A binder at this site on the anti-sigma factor antagonist faces a largely polar surface, where acidic and basic side chains lie close together among exposed loops. Covering such groups strips away their water, so the antibody has to offer hydrogen bonds and complementary charges in return.

Target: MSVNTQVSADGQKLTISIKGRFDFAKHQAFRDSFGQVDNQRLNAIVVDLKEVTYLDSSALGMLLLLRDHAGGDDSDVRLVNSSSDVRKILAISNFDKLFDIS

Starting antibody Fv: VH: QVQLVQSGAEVKKPGASVKVSCKASGYTFTSHNINWVRQAPGQGLEWMGWIRPSNGGTDYAQKVQGRVTMTADTSTSTAYMDLRSLRSDDTAVYYCARIYVDKRRLSEGVWGQGTTVTVSS VL: DIVMTQTPLSLSVTPGQPASISCKSSQSLNPYDKKVSLYWYLQKPGQPPQLLIYEVSNRYSGVPDRFSGSGSGTDFTLKISRVEAEDVGIYYCMQLEFAPGTFGQGTKVEIK

Computed backbone of the complex, before any changes:
Amino acid sequence: MSVNTQVSADGQKLTISIKGRFDFAKHQAFRDSFGQVDNQRLNAIVVDLKEVTYLDSSALGMLLLLRDHAGGDDSDVRLVNSSSDVRKILAISNFDKLFDIS
Amino acid sequence: QVQLVQSGAEVKKPGASVKVSCKASGYTFTSHNINWVRQAPGQGLEWMGWIRPSNGGTDYAQKVQGRVTMTADTSTSTAYMDLRSLRSDDTAVYYCARIYVDKRRLSEGVWGQGTTVTVSS
Amino acid sequence: DIVMTQTPLSLSVTPGQPASISCKSSQSLNPYDKKVSLYWYLQKPGQPPQLLIYEVSNRYSGVPDRFSGSGSGTDFTLKISRVEAEDVGIYYCMQLEFAPGTFGQGTKVEIK
């Protein structure tokens, strides 16, 4: 599956794993991945980018939508395992000011 | 101050049921799951499951699946754990706990004081 | 289920000396996320567990800085730089990364 989810044992952390191109083609699957999580204000969300080969501006917009869903400035959204190319895109977009990136 | 206060000790016979309450205060009850953990005498800790008060969702450990029901009453900020078909090996201290910690929101990890359930014939 | 294996199961420590407790998981707890749901608790006789460390290495509020946690993947460690009399009890690691949540067997810490 190109977008997969895992919920932690206590139900408080959602992990979204993306495979391949993270672009507009994944829009619906990405929205569905967090749309099923009830009352997101206190959940931690991890976006695992290990298998992402390409990331464009629509993906950046989807990540911002996720952040707003998770509570904006009060959110705990983490972007992990980005490649050097993806990390550069995130840095140019100042996403390190909005997300925990590692 | 976040608190979880549990109902008192229970003595039961095999085959009976027990319902333990866990009253929350000092926070928005629907903001965190309530976990249930038990500890048999002289034994370690065993996770039983959780209830999400905001929607009634649950997840149960396989060992107690089919015998446990966890519920939440948001009007009284109280979670309940109902364990049926009791056996002697259900003798334990039962804890409710709010485990998730979010340092950005000053979220606290809190355990109830424990409820001793003794199952004996 | 993920088995959490603690070593040692018991240790006696001279006051002021360090202690180290290992917790190993039967499968990796996401080695790329340093904030996995791995917790350390202290349980004193007749009391509920007290949280010491959350998310591998974060000290909970009010926990002295002589306590530290580290690790990733399958290997996690709790260290006490100088054991004091108030540190006596049973220490548990717990993972909540993958359902069902599981605890280690506990490590009893005593003062010599």

Numbering is sequential along each chain. Antibody residues are marked VH or VL, and unmarked residues are the target's. Every structure and effect here comes from computational prediction, not measurement.

## Variant 1: CDR-H3

VH Y100->N replaces a ring that rests against Q12 and A44. Its predicted effect on binding is to weaken it. No reliable pose emerges; the lost packing may matter in these surroundings.

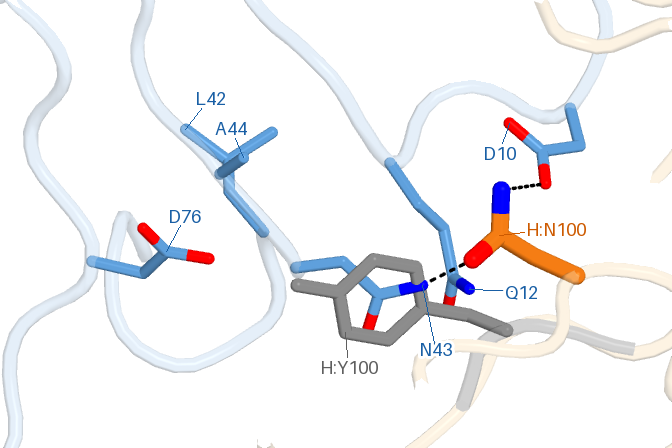
VH Y100->N near Q12 and A44, with the old side chain gray, the new one orange and target residues blue. Only one of the repeated predictions is pictured each time, with dashes for its possible hydrogen bonds; the text counts only contacts that most of the models share.

## Variant 2: CDR-H1 and H2

VH S31->L/W50->K/S54->R alters a contact with L42, a ring that covers D10 and G11 while hydrogen-bonding to the A9 backbone, and a hydrogen bond to D38. The set seems to diminish predicted affinity sharply. Losing the ring is a plausible cause, but there is no dependable structure to inspect.

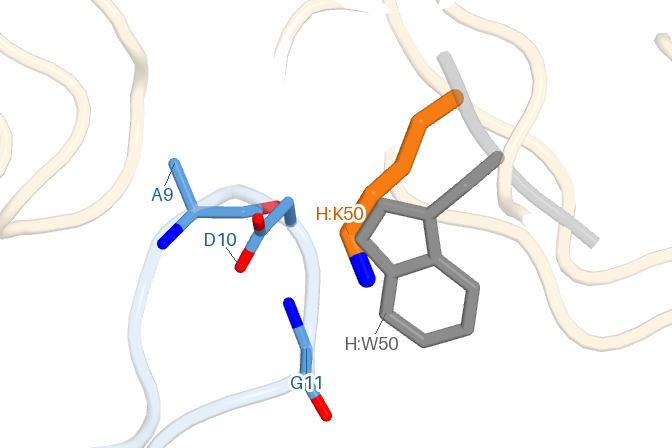
VH W50->K beside A9, D10 and G11.

## Variant 3: CDR-L1 and L3

In VL P31->S/S37->Q/L96->N, the proline has no steady contact, the serine grazes K13, and the leucine lies against A9 and D10, pairing backbones with A9. Computed affinity rises far above the start, and this becomes the working design.

VL N96 keeps the backbone pairing and hydrogen-bonds to both backbone and side chain of D10, while VL S31 bonds to K13. VL Q37 stays marginal. An amide should suit a carboxylate better than leucine does, though the credit belongs to the set.

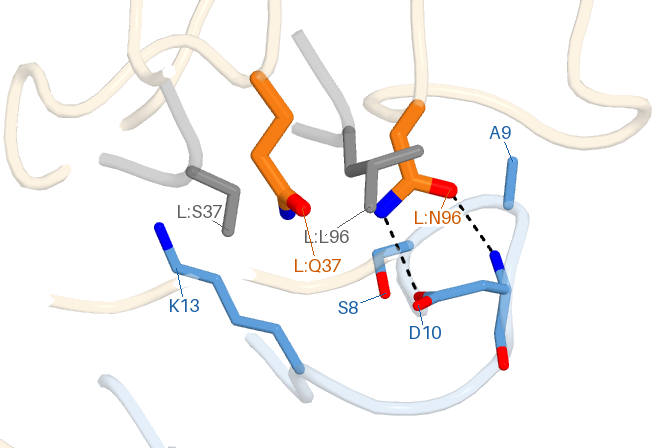
VL L96->N/S37->Q with S8, A9, D10 and K13.

## Variant 4: VH 35, VL 33 and 99

VH N35->Y and VL D33->I/A99->I change faint contacts with D10 and A9, plus an aspartate that bridges K13 and R78. What they do to modelled binding is weaken it greatly, leaving no trustworthy pose. Depriving those basic residues of their counter-charge is one likely cost.

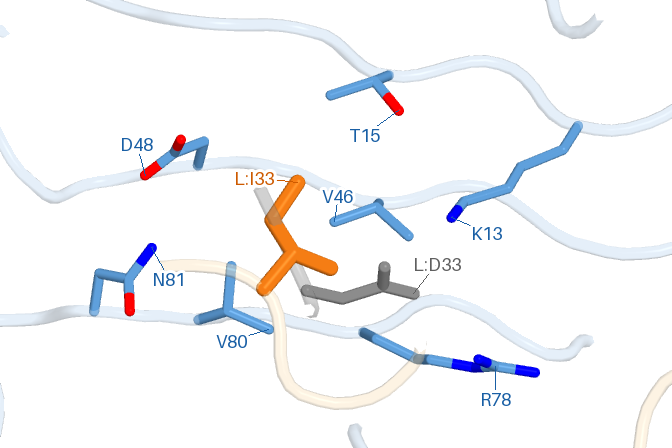
VL D33->I among K13, V46 and R78.

## Variant 5: CDR-H3 and L1

Here VH Y100->N/D102->N accompanies VL K35->R. The tyrosine lies against Q12, K13 and N43; the aspartate pairs with R78 but sits near acidic D76; the lysine is close to R78. The combination seems to enhance predicted affinity and is carried forward.

Both asparagines hydrogen-bond to N43, VH N102 also bonds to D76, and VL R35 forms a salt bridge with target D100. Since VH Y100->N hurt on its own earlier, its companions or the altered VL presumably make the difference.

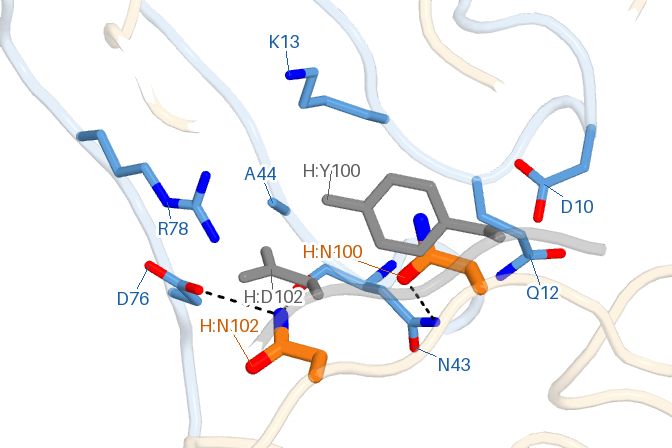
VH Y100->N/D102->N with Q12, N43, D76 and R78.

## Variant 6: CDR-L1

VL Y32->P removes a tyrosine that hydrogen-bonds to Q6 and leans on T15 and D48. Predicted affinity rises above that of the working design, so the proline stays. It retains the packing and a backbone bond to N81, and VL S31 regains its bond to K13. Proline may hold the loop in a useful shape, outweighing the lost Q6 bond.

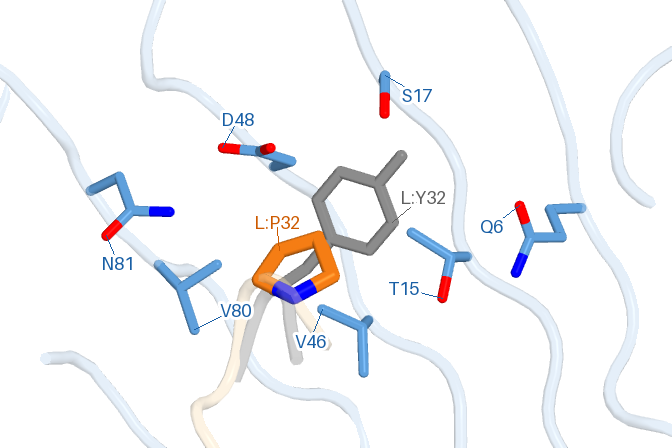
VL Y32->P near Q6, T15, D48 and N81.

## Variant 7: VH 33 and 99, VL 34

VH N33->E/I99->K with VL K34->L replaces an amide bonded to Q12 and the D10 backbone, and residues that brush D10 and N81. The expected effect is much weaker binding, with no settled pose. Glutamate cannot donate hydrogen bonds as the amide does, which may contribute.

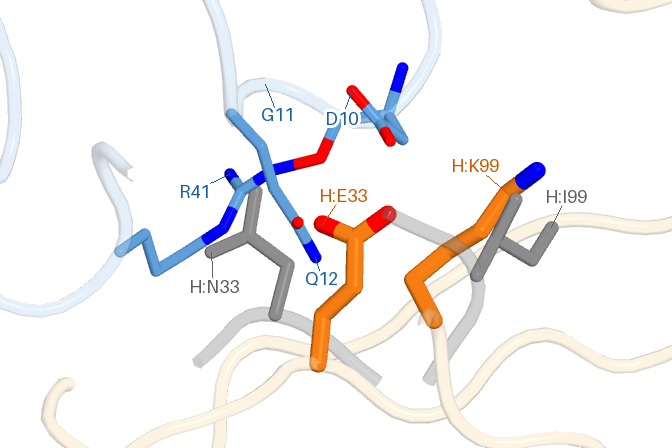
VH N33->E/I99->K around D10, G11 and Q12.

## Variant 8: VH 32 and 102, VL 32

VH H32->Y/N102->T and VL P32->E change a marginal histidine, the asparagine linking N43 and D76, and the proline on T15 and D48. They seem to diminish computed affinity greatly. VH Y32 meets N43, but VH T102 loses the hydrogen bonds and VL E32 brings negative charge beside D48, both plausible penalties.

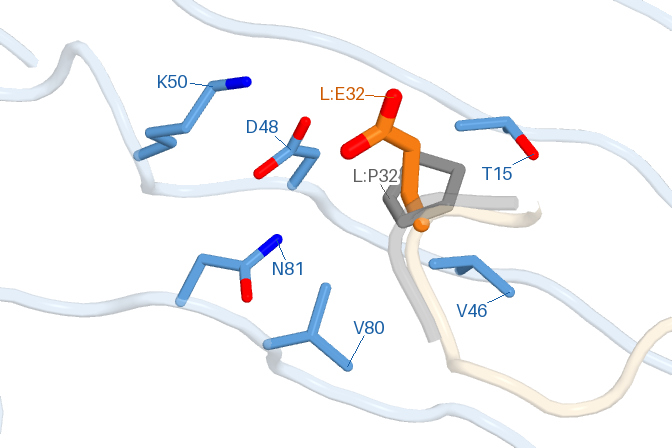
VL P32->E beside T15, D48 and N81.

## Variant 9: CDR-H1

VH T30->V replaces a threonine that bonds to R41 through both backbone and side chain. Predicted affinity stays about level, and the threonine is retained. Valine keeps the backbone bond and packs against R41, so the hydroxyl looks dispensable.

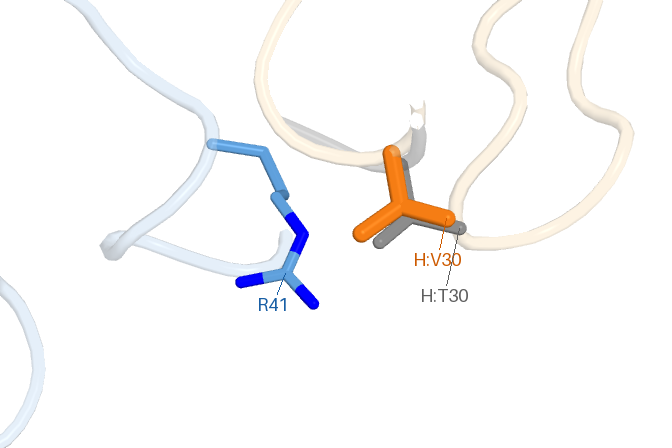
VH T30->V next to R41.

## Variant 10: VH 102, VL 32 and 35

VH N102->Y with VL P32->L/R35->K alters the partners of N43 and D76, of T15, D48 and N81, and of target D100. Their predicted effect is to weaken binding severely. The tyrosine packs broadly without hydrogen bonding, the leucine keeps only D48, and the lysine lacks the salt bridge. Added packing apparently cannot repay these losses.

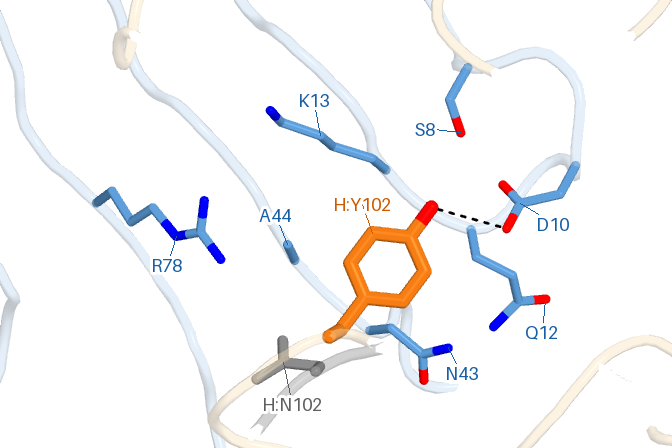
VH N102->Y among Q12, K13, N43 and A44.

## Variant 11: VH 33 and 100, VL 101

VH N33->D/N100->D and VL G101->N replace amides engaging D10, Q12 and N43, and a glycine near A9. Modelled affinity seems to fall steeply. VH D33 finds a salt bridge with R41, but both VH positions lose their earlier hydrogen bonds. Carboxylates probably fit poorly around acidic D10.

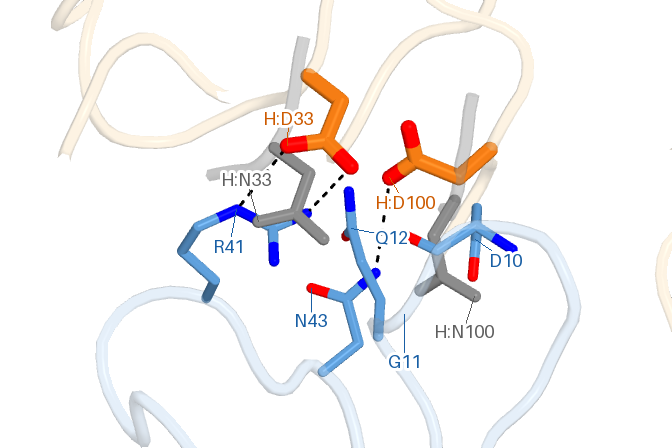
VH N33->D/N100->D with D10, Q12, R41 and N43.

## Variant 12: VH 33 and 50, VL 35

VH N33->H/W50->N with VL R35->Y changes residues holding the A9 to Q12 loop and target D100. Predicted affinity sinks far below that of the working design. No pose is credible, so the damage cannot be apportioned among these anchors.

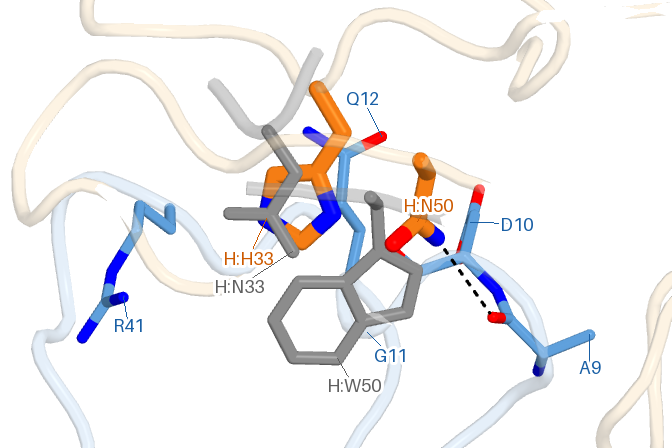
VH N33->H/W50->N along A9, D10, G11 and Q12.

## Variant 13: VH 32 and 50, VL 97

VH H32->Y/W50->H and VL E97->H exchange the tryptophan over D10 and G11 along with two peripheral residues. They are predicted to leave binding much as it is, and are not adopted. VH H50 still bonds to the A9 backbone and covers D10, while VH Y32 meets N43 and the VL H97 backbone bonds to Q6. A smaller ring with a donor may suffice at VH 50.

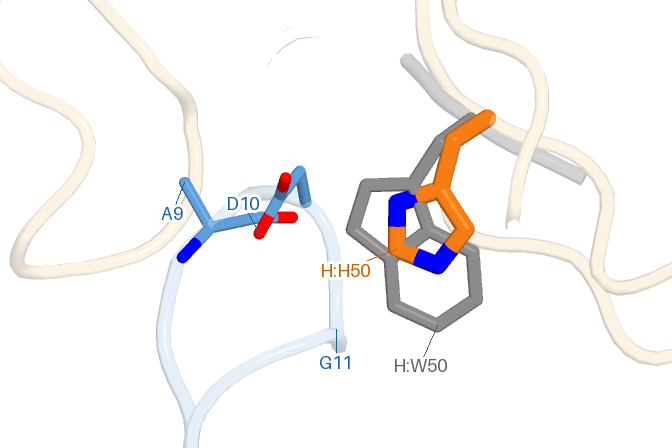
VH W50->H beside A9, D10 and G11.

## Variant 14: CDR-H2

VH S54->G removes a side chain resting on R41. This seems to leave computed affinity intact, and the serine stays. Glycine scarcely reaches R41 and the VH T30 side-chain bond also goes, again suggesting that this edge contributes little.

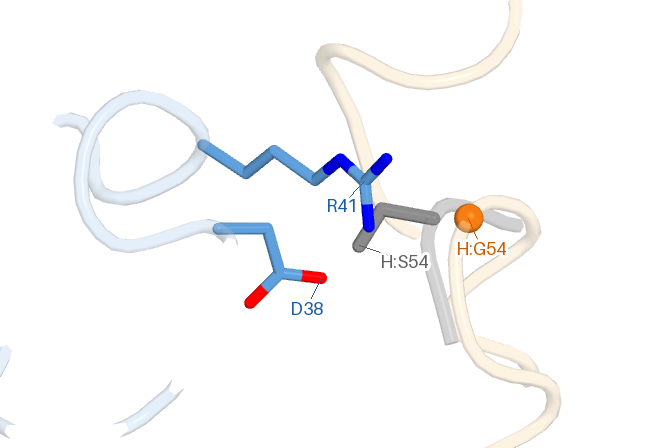
VH S54->G near D38 and R41.

## Variant 15: VH 31 and 99, VL 101

VH S31->G/I99->Y and VL G101->R alter residues that only skim Q12, R41, D10 and A9. Expected affinity drops far below the working design's. The tyrosine hydrogen-bonds to D10 and the arginine pairs with it, yet VH N100 loses its hold on D10, Q12 and N43. The bulky newcomers may displace a better network.

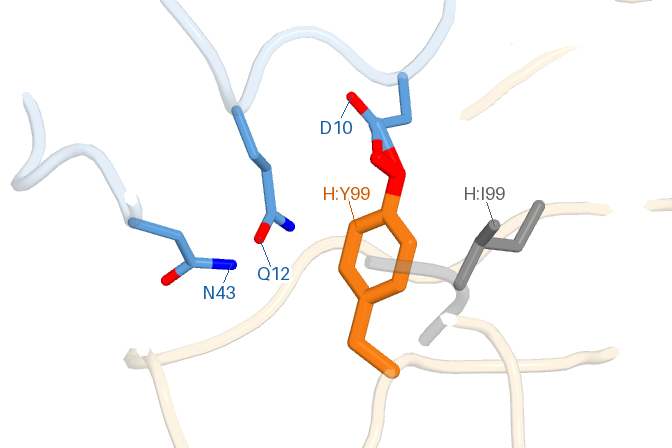
VH I99->Y with D10, Q12 and N43.

## Variant 16: VH 100 and 102, VL 37

VH N100->Y/N102->D with VL Q37->L reverts the asparagines bonded to N43 and changes a glutamine grazing S8 and K13. Modelled binding is essentially unchanged, and the working design stands. Tyrosine packing and the salt bridge to R78 return. This hints that VL R35, still present, mattered in variant 5, although no variant isolates it.

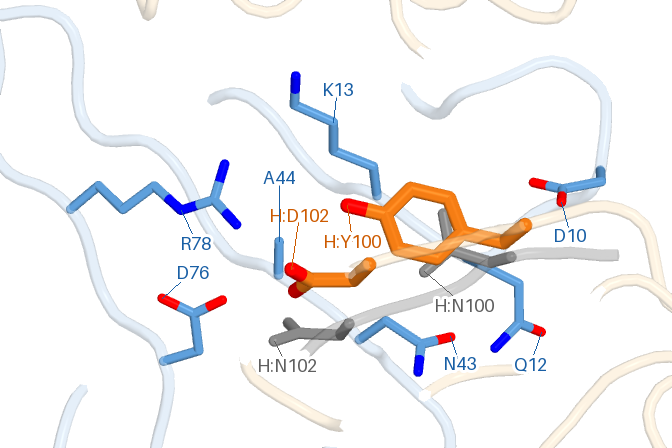
VH N100->Y/N102->D with K13, N43, D76 and R78.

## Variant 17: VH 31 and 107, VL 101

In VH S31->Q/S107->Y with VL G101->M, only VH S107 has a firm contact, a hydrogen bond to N43. The substitutions seem to leave predicted affinity intact and are not kept. The glutamine stays peripheral, while tyrosine packs against N43 and methionine against D10, perhaps offsetting the lost bond.

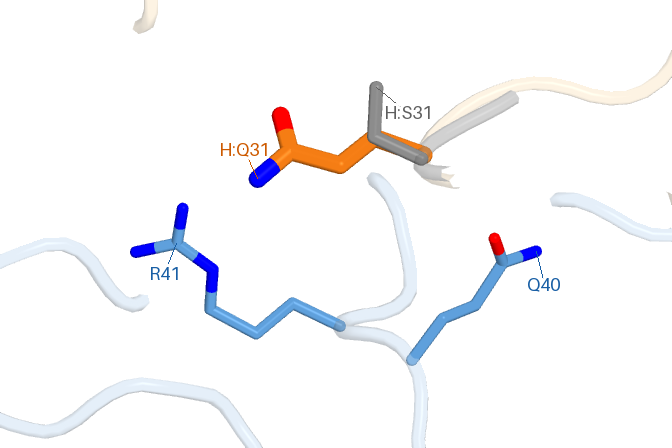
VH S31->Q near Q40 and R41.

## Variant 18: VH 35 and 105, VL 33

VH N35->F/R105->S and VL D33->E change an asparagine near D10, an arginine bonded to the L42 and D74 backbones, and the aspartate bridging K13 and R78. Computed affinity sinks far below the working design's. Glutamate preserves the salt bridges, but neither new VH residue makes steady contact, and VH N33 and VH N100 lose bonds to Q12 and D10. The VH substitutions therefore look the likelier cause.

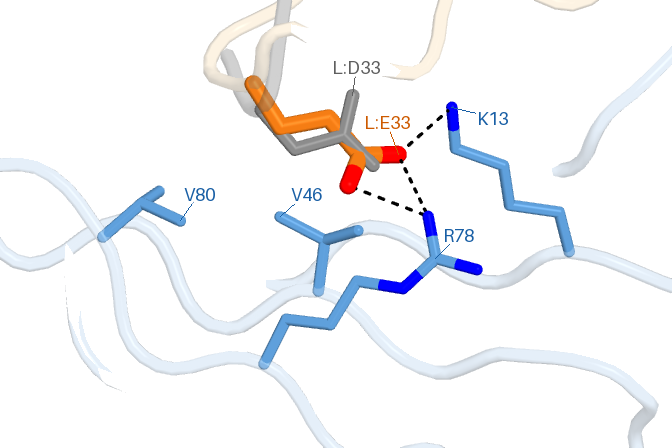
VL D33->E among K13, V46 and R78.

## What the predictions favor

The best design combines VH Y100->N/D102->N with VL P31->S/Y32->P/K35->R/S37->Q/L96->N, from variants 3, 5 and 6. It is predicted to bind far better than the start, through a confidently modelled interface.

Final design: VH: QVQLVQSGAEVKKPGASVKVSCKASGYTFTSHNINWVRQAPGQGLEWMGWIRPSNGGTDYAQKVQGRVTMTADTSTSTAYMDLRSLRSDDTAVYYCARINVNKRRLSEGVWGQGTTVTVSS VL: DIVMTQTPLSLSVTPGQPASISCKSSQSLNSPDKRVQLYWYLQKPGQPPQLLIYEVSNRYSGVPDRFSGSGSGTDFTLKISRVEAEDVGIYYCMQNEFAPGTFGQGTKVEIK

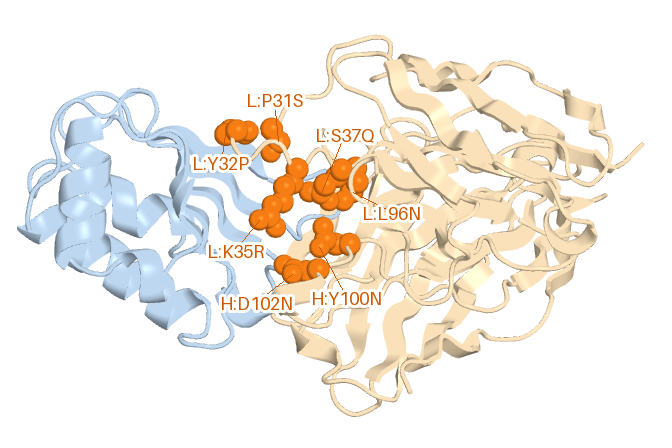
The final complex, with the target pale blue, the antibody pale orange and side chains that differ from the start as orange spheres.

The predictions favor neutral hydrogen-bonding groups around the A9 to Q12 loop: asparagine at VH 33 and VL 96, and a ring with a donor at VH 50. Charge belongs where it has a partner, with an acid at VL 33 between K13 and R78, arginine at VL 35 toward target D100, and arginine at VH 105 against the L42 and D74 backbones. Proline at VL 32 is the only gain traced to a single substitution.

Near N43, VH 100 and 102 accept either the asparagine pair or tyrosine with aspartate, and the edge facing R41 tolerates small changes. The things to avoid, inferred from combined substitutions, are acids facing D10 or D48, aromatic bulk at VH 35 or VH 99, and new contacts made at the expense of the hydrogen bonds around D10 and Q12.